Substitutions in a minibinder for inosine-5'-monophosphate dehydrogenase

The surface we are looking at is a group of helices, bordered by a loop near the start of the chain, where nonpolar side chains mix with polar and charged ones. It belongs to our target, inosine-5'-monophosphate dehydrogenase from Euryarchaeota, and it is covered by a minibinder of 63 residues in three helices.

The target sequence is: MVVLETNIPVREIMNRDVIGVDPDDTAEVAAQMMNRYDVGNLVVIRNKKAIGIVTEEDLVRKLVSKNLLPEKVKIEDIMTSPLITVSPNTSLTSAMRIMLKNNIRRLPIVEDRKLVGIITNKDLLSVSPELNRILIDLIEINRDLEMKVPEETSEKAVFQGKCDICGVLSENLREVDGMLLCEDCYEEMMT

The binder starts as: SDEELARLARIAAERLIALYRRAVEETEDEELRRRYRYYIEVLEVLREDPELLRFFISQIKNQ

In silico complex, binder last:
């Protein structure tokens, strides 16, 4: 079966309000801009080229945790580089695969060496709101089922048959992780 | 289990594709119709690509 690719380019869903910052500016400026524009990341630009990204996480891990003065640390010294980018014509599913392959959550979009937008893993969640809601419900239901074995239901539903591990016939099988286990195998799994 | 979640998600995607296809036929608002076709395209890709579907699920779990 052929792997499908969507024709929907990232430019249709990307965030165009990308805030740029100079690598020679201080971490203090970065923090002030993040607060001023209510953003958690800034794209670092030198000579109109996107060269890195600085995040709130970078400020915590590389500045605050080291008790460094924000006015004395340059953005280029705490930014994440090199930057993985895509063109605005990149399909949404290709962008998702790039994010998956590289284990990244933010993907700046560059056209003619200019930063034109950014797409994040949060933006991916907006591609089907109904599916998101269904999956959230299924995750919660699945989590509840895994945490609880209804003792009262087990009392009414007496399982008879072969143990899925040892094959012994039993009239009192217990269900664990979708398997029916005899008492001996059940006890071994629970230790 | 993650494998069970992925299986259920594929079923949900298939059902949603059918619902959106009916909505495309019944909706008179062209902007909504365009939005529904967009959702169908994405859902079709997710339905047919198990690795990408698992990635999508993981983003929801980690939200």
């Amino acid at each position: 079966m052929v792997v499908l690719e969507t024709n929907i380019p990232v430019r249709e869903i990307m965030n165009r309000d990308v805030i740029g910052v100079d690598p020679d500016d201080t971490a203090e400026v970065a923090a002030q801009m993040m607060n001023r524009y209510d953003v958690g990341n800034l794209v670092v630009i030198r000579n109109k080229k996107a060269i890195g990204i600085v995040t709130e996480e970078d400020l915590v891990r590389k500045l605050v945790s080291k008790n460094l003065l924000p006015e004395k640390v340059k953005i280029e010294d705490i930014m994440t580089s090199p930057l993985i980018t895509v063109s605005p014509n990149t399909s949404l599913t290709s962008a998702m695969r790039i994010m998956l392959k590289n284990n990244i959550r933010r993907l700046p979009i560059v056209e003619d060496r200019k930063l034109v937008g950014i797409i994040t893993n949060k933006d991916l969640l907006s591609v089907s709101p109904e599916l998101n809601r269904i999956l959230i419900d299924l995750i919660e239901i699945n989590r509840d089922l895994e945490m609880k074995v209804p003792e009262e239901t087990s009392e009414k539903a007496v399982f008879q048959g072969k143990c899925d591990i040892c094959g012994v016939l039993s009239e009192n099988l217990r269900e664990v992780d979708g398997m029916l286990l005899c008492e001996d195998c059940y006890e071994e799994m629970m230790t | 289990s993650d494998e069970e979640l992925a299986r259920l998600a594929r079923i949900a995607a298939e059902r949603l594709i059918a619902l959106y296809r009916r909505a495309v036929e019944e909706t008179e608002d062209e902007e909504l119709r365009r939005r529904y076709r967009y959702y169908i395209e994405v859902l079709e890709v997710l339905r047919e690509d198990p690795e990408l579907l698992r990635f999508f699920i993981s983003q929801i779990k980690n939200q």

Every structure here is modelled, and every effect on binding is predicted from those models, not measured. We compare each mutant with the parent sequence, meaning the best design up to that point.

1. We begin in the binder's second helix with Y38E, replacing a tyrosine that rests on target Ile8. Predicted affinity falls, and we keep the tyrosine. The mutant cannot be placed reliably on the target, so we have no new contacts to read. One possibility is that a carboxylate sits poorly beside nonpolar Ile8 and the target's nearby Glu12, which is also negative.

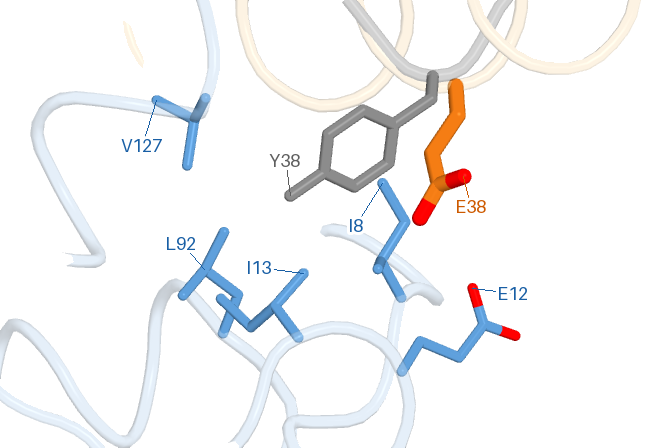
Y38E is laid onto the parent's pose near target Ile8 and Glu12, with the old side chain gray, the new one orange and target residues blue. Only one of the repeated predictions is pictured each time, with dashes for its possible hydrogen bonds; the text counts only contacts that most of the models share.

2. Y38M exchanges that same tyrosine, against target Ile8, for methionine. This mutant is a better predicted binder and becomes the parent sequence. Met38 still lies on Ile8, while binder Phe56 trades a contact with target Met96 for one with Ser128. A flexible, nonpolar chain may fit around the branched isoleucine more easily than a rigid ring does.

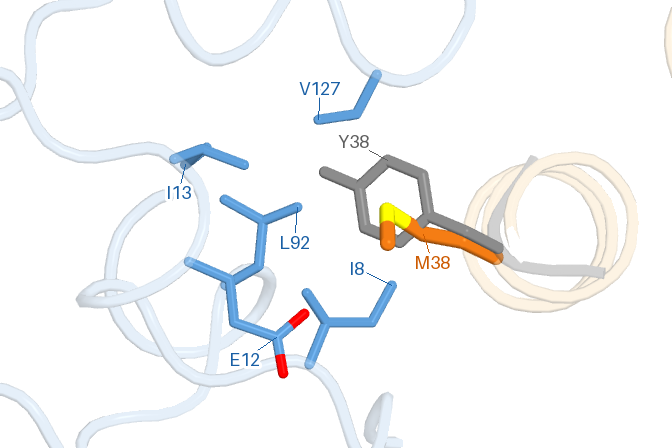
Y38M is shown with target Ile8, Glu12, Ile13, Leu92 and Val127.

3. In the first helix, L16W puts tryptophan in place of a leucine that touches target Glu130, Leu131 and Ile134. The substitution is expected to hurt badly, so Leu16 stays. No trustworthy arrangement of the complex emerges, and we can only infer that the double ring is too large for the space.

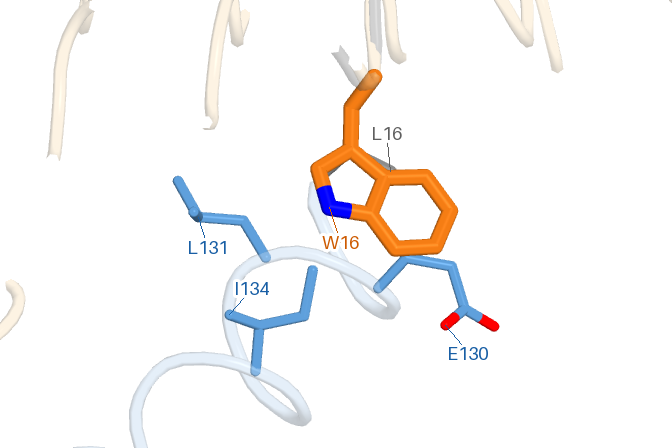
L16W is overlaid on the parent's pose beside target Glu130, Leu131 and Ile134.

4. L16F offers phenylalanine to the same patch of target Glu130, Leu131 and Ile134. The result is a poorer predicted binder, and we again keep leucine. Phe16 reaches only Ile134; binder Ala12 loses its own contact with that residue, and binder Phe56 leaves target Ser128. Taken together, the two aromatic mutants suggest that a bulky ring here keeps the helix from settling closely.

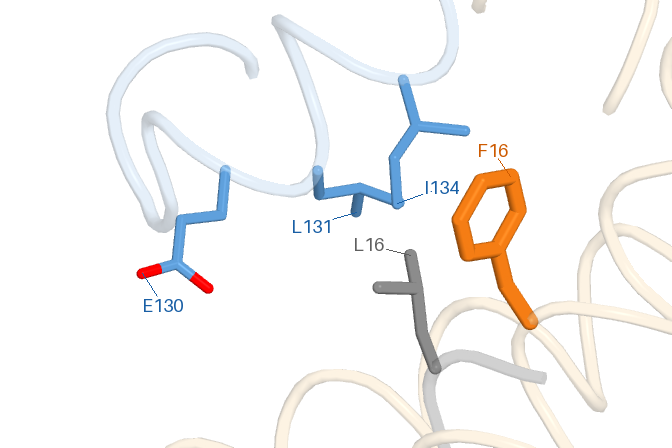
L16F is shown against target Glu130, Leu131 and Ile134.

5. Back in the second helix, L43D turns a leucine lying against target Leu131 into aspartate. Predicted affinity rises, and Asp43 joins Met38 in the parent sequence. The aspartate makes a hydrogen bond to target Ser128, in a short link between helices, and binder Phe56 gains contact with target Asn132. Giving the serine a polar partner is apparently worth more than the nonpolar contact that is given up.

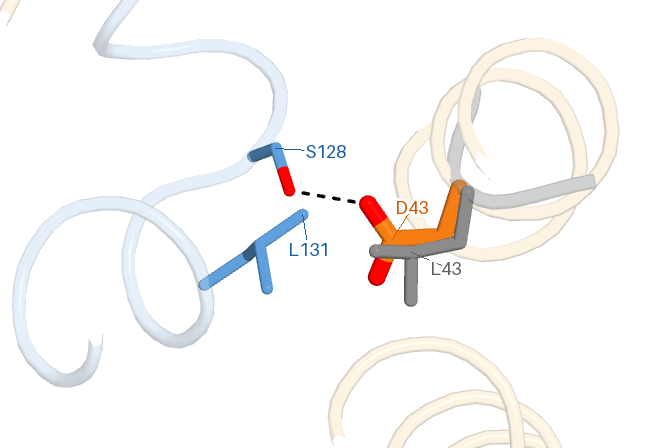
L43D appears beside target Ser128 and Leu131.

6. Q59I, in the third helix, replaces a glutamine that hydrogen-bonds to target Asn121 and leans on both Asn121 and Leu125. The substitution is expected to help, and we carry it forward. Ile59 gives up the hydrogen bond but keeps both neighbours and adds target Leu124. Binder Phe55 also picks up Leu124, as in the starting design, while binder Val45 loses target Glu5. The likely gain is fuller burial of the two target leucines.

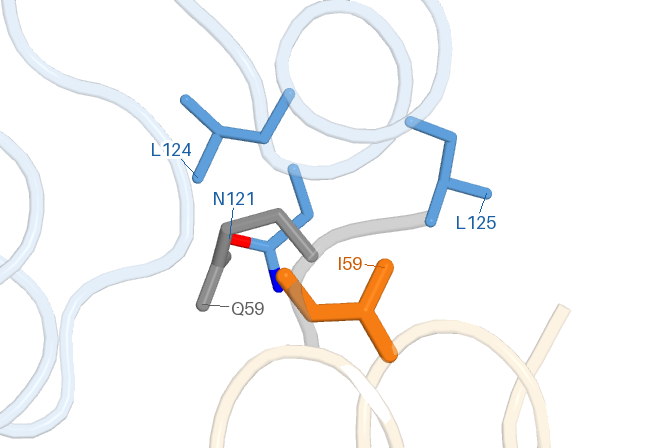
Q59I is shown with target Asn121, Leu124 and Leu125.

7. Next door, I60M changes an isoleucine surrounded by target Leu125, Asn132, Leu135, Ile136 and Ile139. Predicted affinity falls, so the parent sequence stands. Met60 keeps Leu125, Asn132 and Leu135 but misses both isoleucines, and binder Ile57 comes away from Leu135. Both side chains are nonpolar, so the difference is probably shape, with the branched one filling this site better.

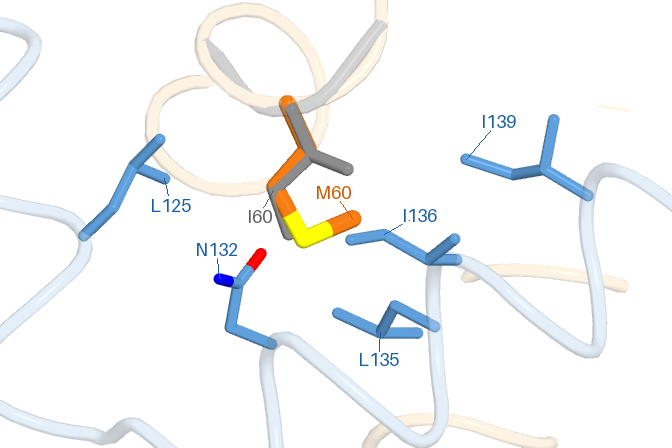
I60M sits among target Leu125, Asn132, Leu135, Ile136 and Ile139.

8. V42A shortens a valine in the second helix that touches target Val127. Predicted affinity is about the same, and the parent sequence keeps its valine. Ala42 still meets Val127, which suggests that the chains are close enough here for a methyl group to serve.

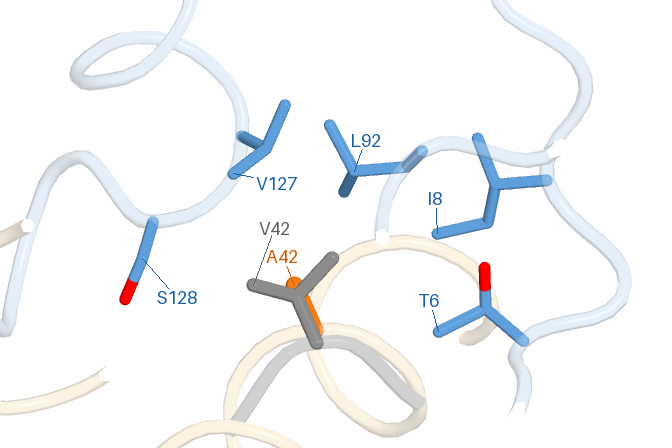
V42A is drawn with target Val127 and nearby Thr6, Ile8, Leu92 and Ser128.

9. E51N, early in the third helix, swaps a glutamate that only grazes target Leu100 for asparagine. The substitution is expected to make little difference and is not adopted. Asn51 is just as loosely in touch with Leu100, so this position probably contributes little with or without its charge.

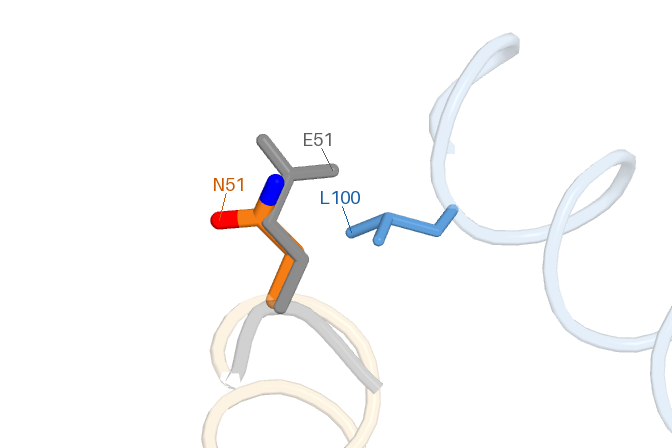
E51N is shown near target Leu100.

10. One turn along, F55Y adds a hydroxyl to a ring that covers target Met96, Met99, Leu100 and Leu124. The mutant is a comparable predicted binder, and we stay with phenylalanine. Tyr55 loses Met99 but holds the others. The ring seems to do the work, with the hydroxyl simply tolerated.

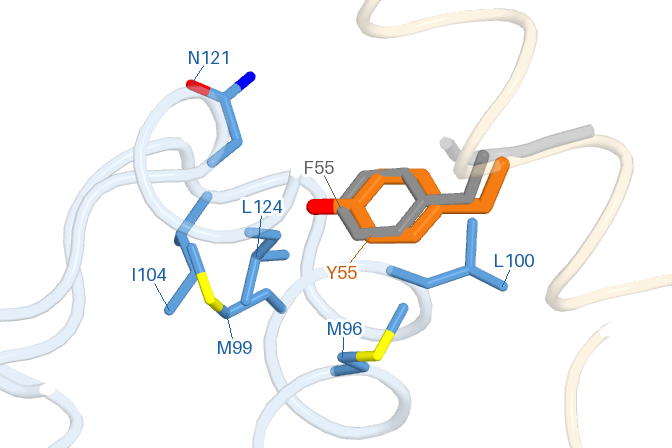
F55Y faces target Met96, Met99, Leu100 and Leu124.

11. Near the start of the first helix, L5F replaces a leucine resting on target Leu138 and Ile139. Predicted affinity holds roughly steady, and Leu5 remains. Phe5 extends to target Leu135 as well, but binder Ile57 loses that residue and binder Leu8 loses target Leu138. The larger side chain may gain only as much as its neighbours surrender.

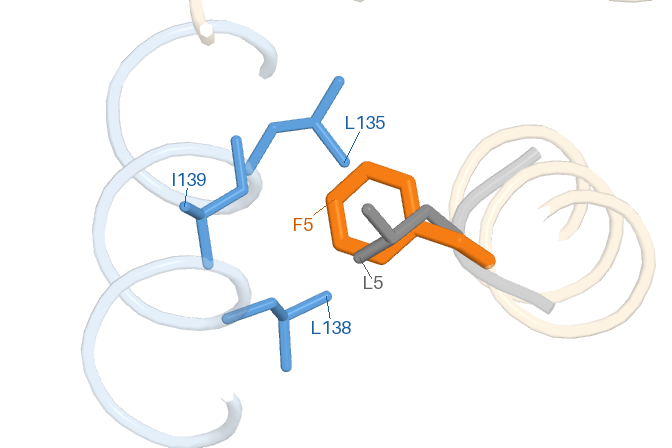
L5F is shown alongside target Leu135, Leu138 and Ile139.

12. D49Y, in the loop between the second and third helices, replaces an aspartate that forms a salt bridge with target Arg97. This is expected neither to help nor to hurt, so the parent sequence is unchanged. Tyr49 lies against target Leu4 and hydrogen-bonds to its backbone. Meanwhile binder Glu41 leaves target Ile8, and binder Val45 and Leu52 leave target Thr93. The new interactions plausibly just balance the lost ones.

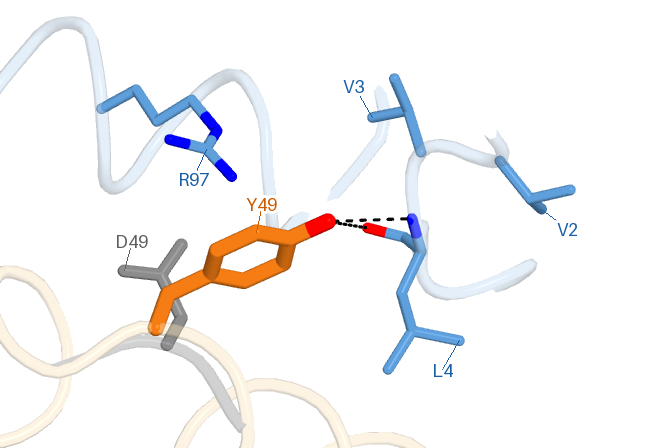
D49Y appears with target Val2, Val3, Leu4 and Arg97.

13. M38R puts arginine in place of the methionine lying on target Ile8. Predicted affinity hardly moves, and we keep Met38. Arg38 also touches Ile8, although binder Glu41 no longer does. Arginine's long, flexible stem can probably stand in for methionine, and unlike the shorter glutamate it brings no negative charge toward target Glu12.

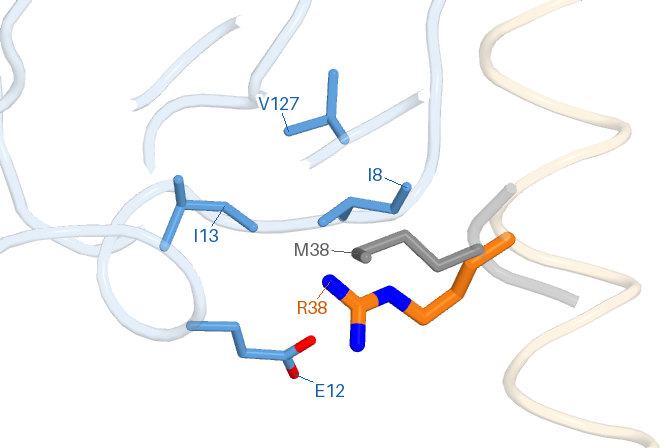
M38R is shown with target Ile8, Glu12, Ile13 and Val127.

14. L52D introduces aspartate in the third helix, where leucine contacts target Thr93, Met96 and Arg97. The mutant is a far poorer predicted binder and is set aside. Asp52 makes a salt bridge with Arg97, but the leucine's packing is gone. The ion pair presumably cannot repay that loss and the cost of partly burying a charge. Notice that the same exchange at binder position 43 has the opposite predicted effect: the surroundings matter.

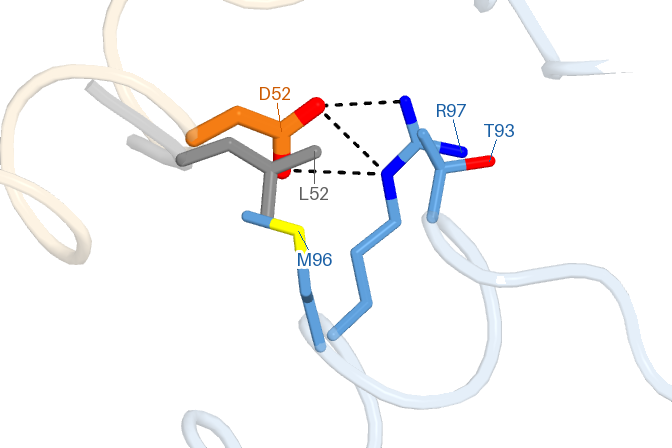
L52D is drawn against target Thr93, Met96 and Arg97.

15. F55Q puts glutamine where the phenylalanine spans target Met96, Met99, Leu100 and Leu124. The substitution is expected to hurt, and Phe55 stays. Gln55 retains only Leu100; binder Ile59 also loses target Leu124, and binder Phe56 loses target Asn132. Since tyrosine is tolerated, the likely problem is the missing broad, nonpolar face of the ring.

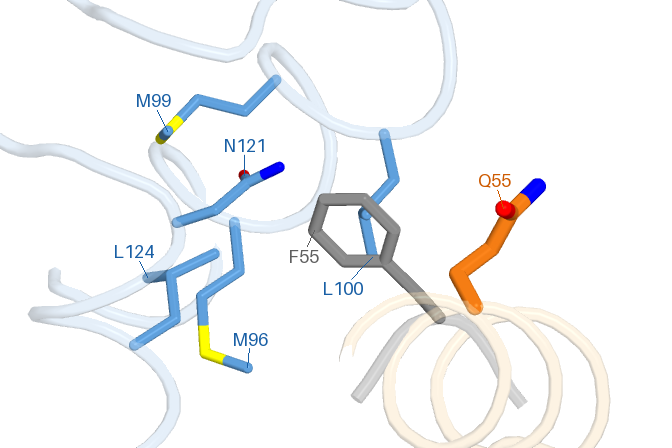
F55Q is shown with target Met96, Met99, Leu100, Asn121 and Leu124.

16. L46R, in the second helix, replaces a leucine in light contact with target Met96, Ser128 and Leu131. Predicted affinity falls sharply, and we keep the leucine. Arg46 presses on Leu131 and hydrogen-bonds to target Asn132. Around it, binder Ala13 and Asp43 gain target Leu131 and binder Tyr39 gains target Ser128, while binder Ala9, Leu52 and Phe55 lose target Leu135, Thr93 and Met99, respectively. These exchanges alone do not explain so large a drop. A long, charged side chain may be costly to bury in the middle of the interface.

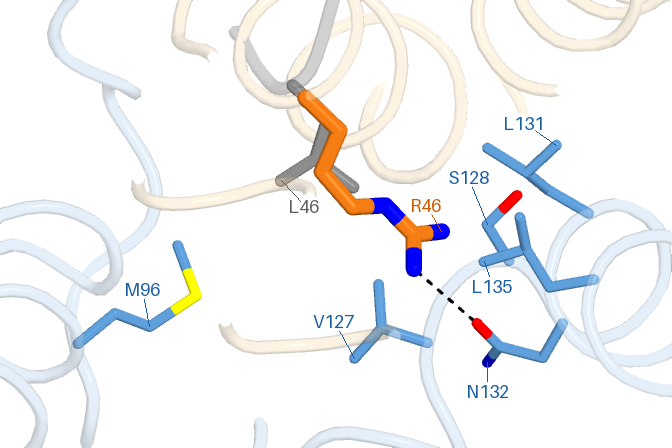
L46R sits among target Met96, Ser128, Leu131, Asn132 and Leu135.

17. I57Y places tyrosine in the third helix, where isoleucine rests on target Leu135. This is a poorer predicted binder, so the parent sequence keeps Ile57. Tyr57 only brushes target Leu135 and Ile139, and binder Ala9 loses Leu135, although binder Val45 regains target Glu5. The ring probably fits less snugly than the compact isoleucine and loosens the packing around Leu135.

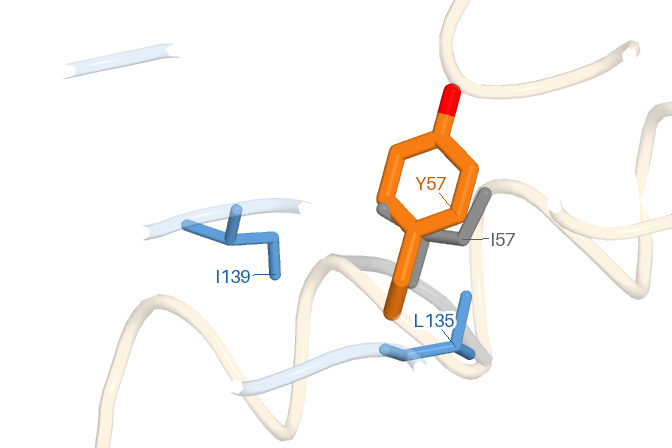
I57Y is shown near target Leu135 and Ile139.

The best design overall carries Y38M, L43D and Q59I. It is a far better predicted binder than the starting design, and its interface is modelled with confidence.

Its sequence is: SDEELARLARIAAERLIALYRRAVEETEDEELRRRYRMYIEVDEVLREDPELLRFFISIIKNQ

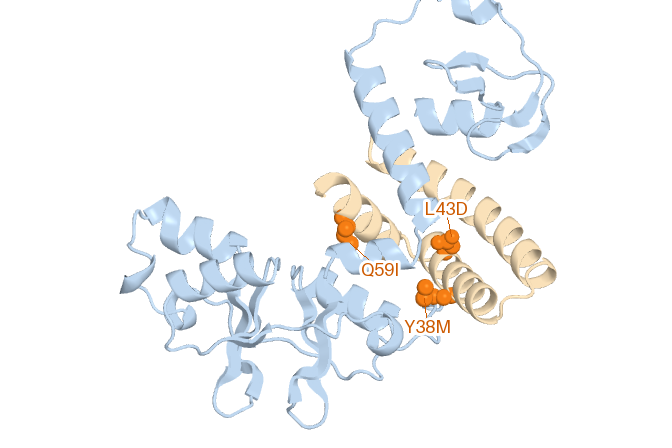
The whole final complex shows the target in pale blue and the binder in pale orange, with the side chains from Y38M, L43D and Q59I as orange spheres.

So what does this target want from a binder? The predictions favor a closely fitted nonpolar face, much of it on the binder's third helix. That means leucine at 52 against target Thr93, Met96 and Arg97, and an aromatic ring at 55 over target Met96, Leu100 and Leu124. It also means branched isoleucines at 57, 59 and 60, which between them cover target Leu124, Leu125, Leu135, Ile136 and Ile139. On the other helices, leucine is favored at 16 and at 46, even though the latter makes little direct contact.

Around that face, the predictions favor a long, flexible side chain at binder position 38, either methionine or arginine, to lie on target Ile8, and an aspartate at 43 to hydrogen-bond with target Ser128. Binder positions 5, 42, 49 and 51 each accept the one alternative tried, with little predicted change. The things to avoid, by these predictions, are aromatic rings at 16, tyrosine at 57, glutamate at 38, glutamine at 55 and methionine at 60. The heaviest predicted penalties come from giving up a leucine for tryptophan at 16, arginine at 46 or aspartate at 52, even where a new hydrogen bond or salt bridge is on offer.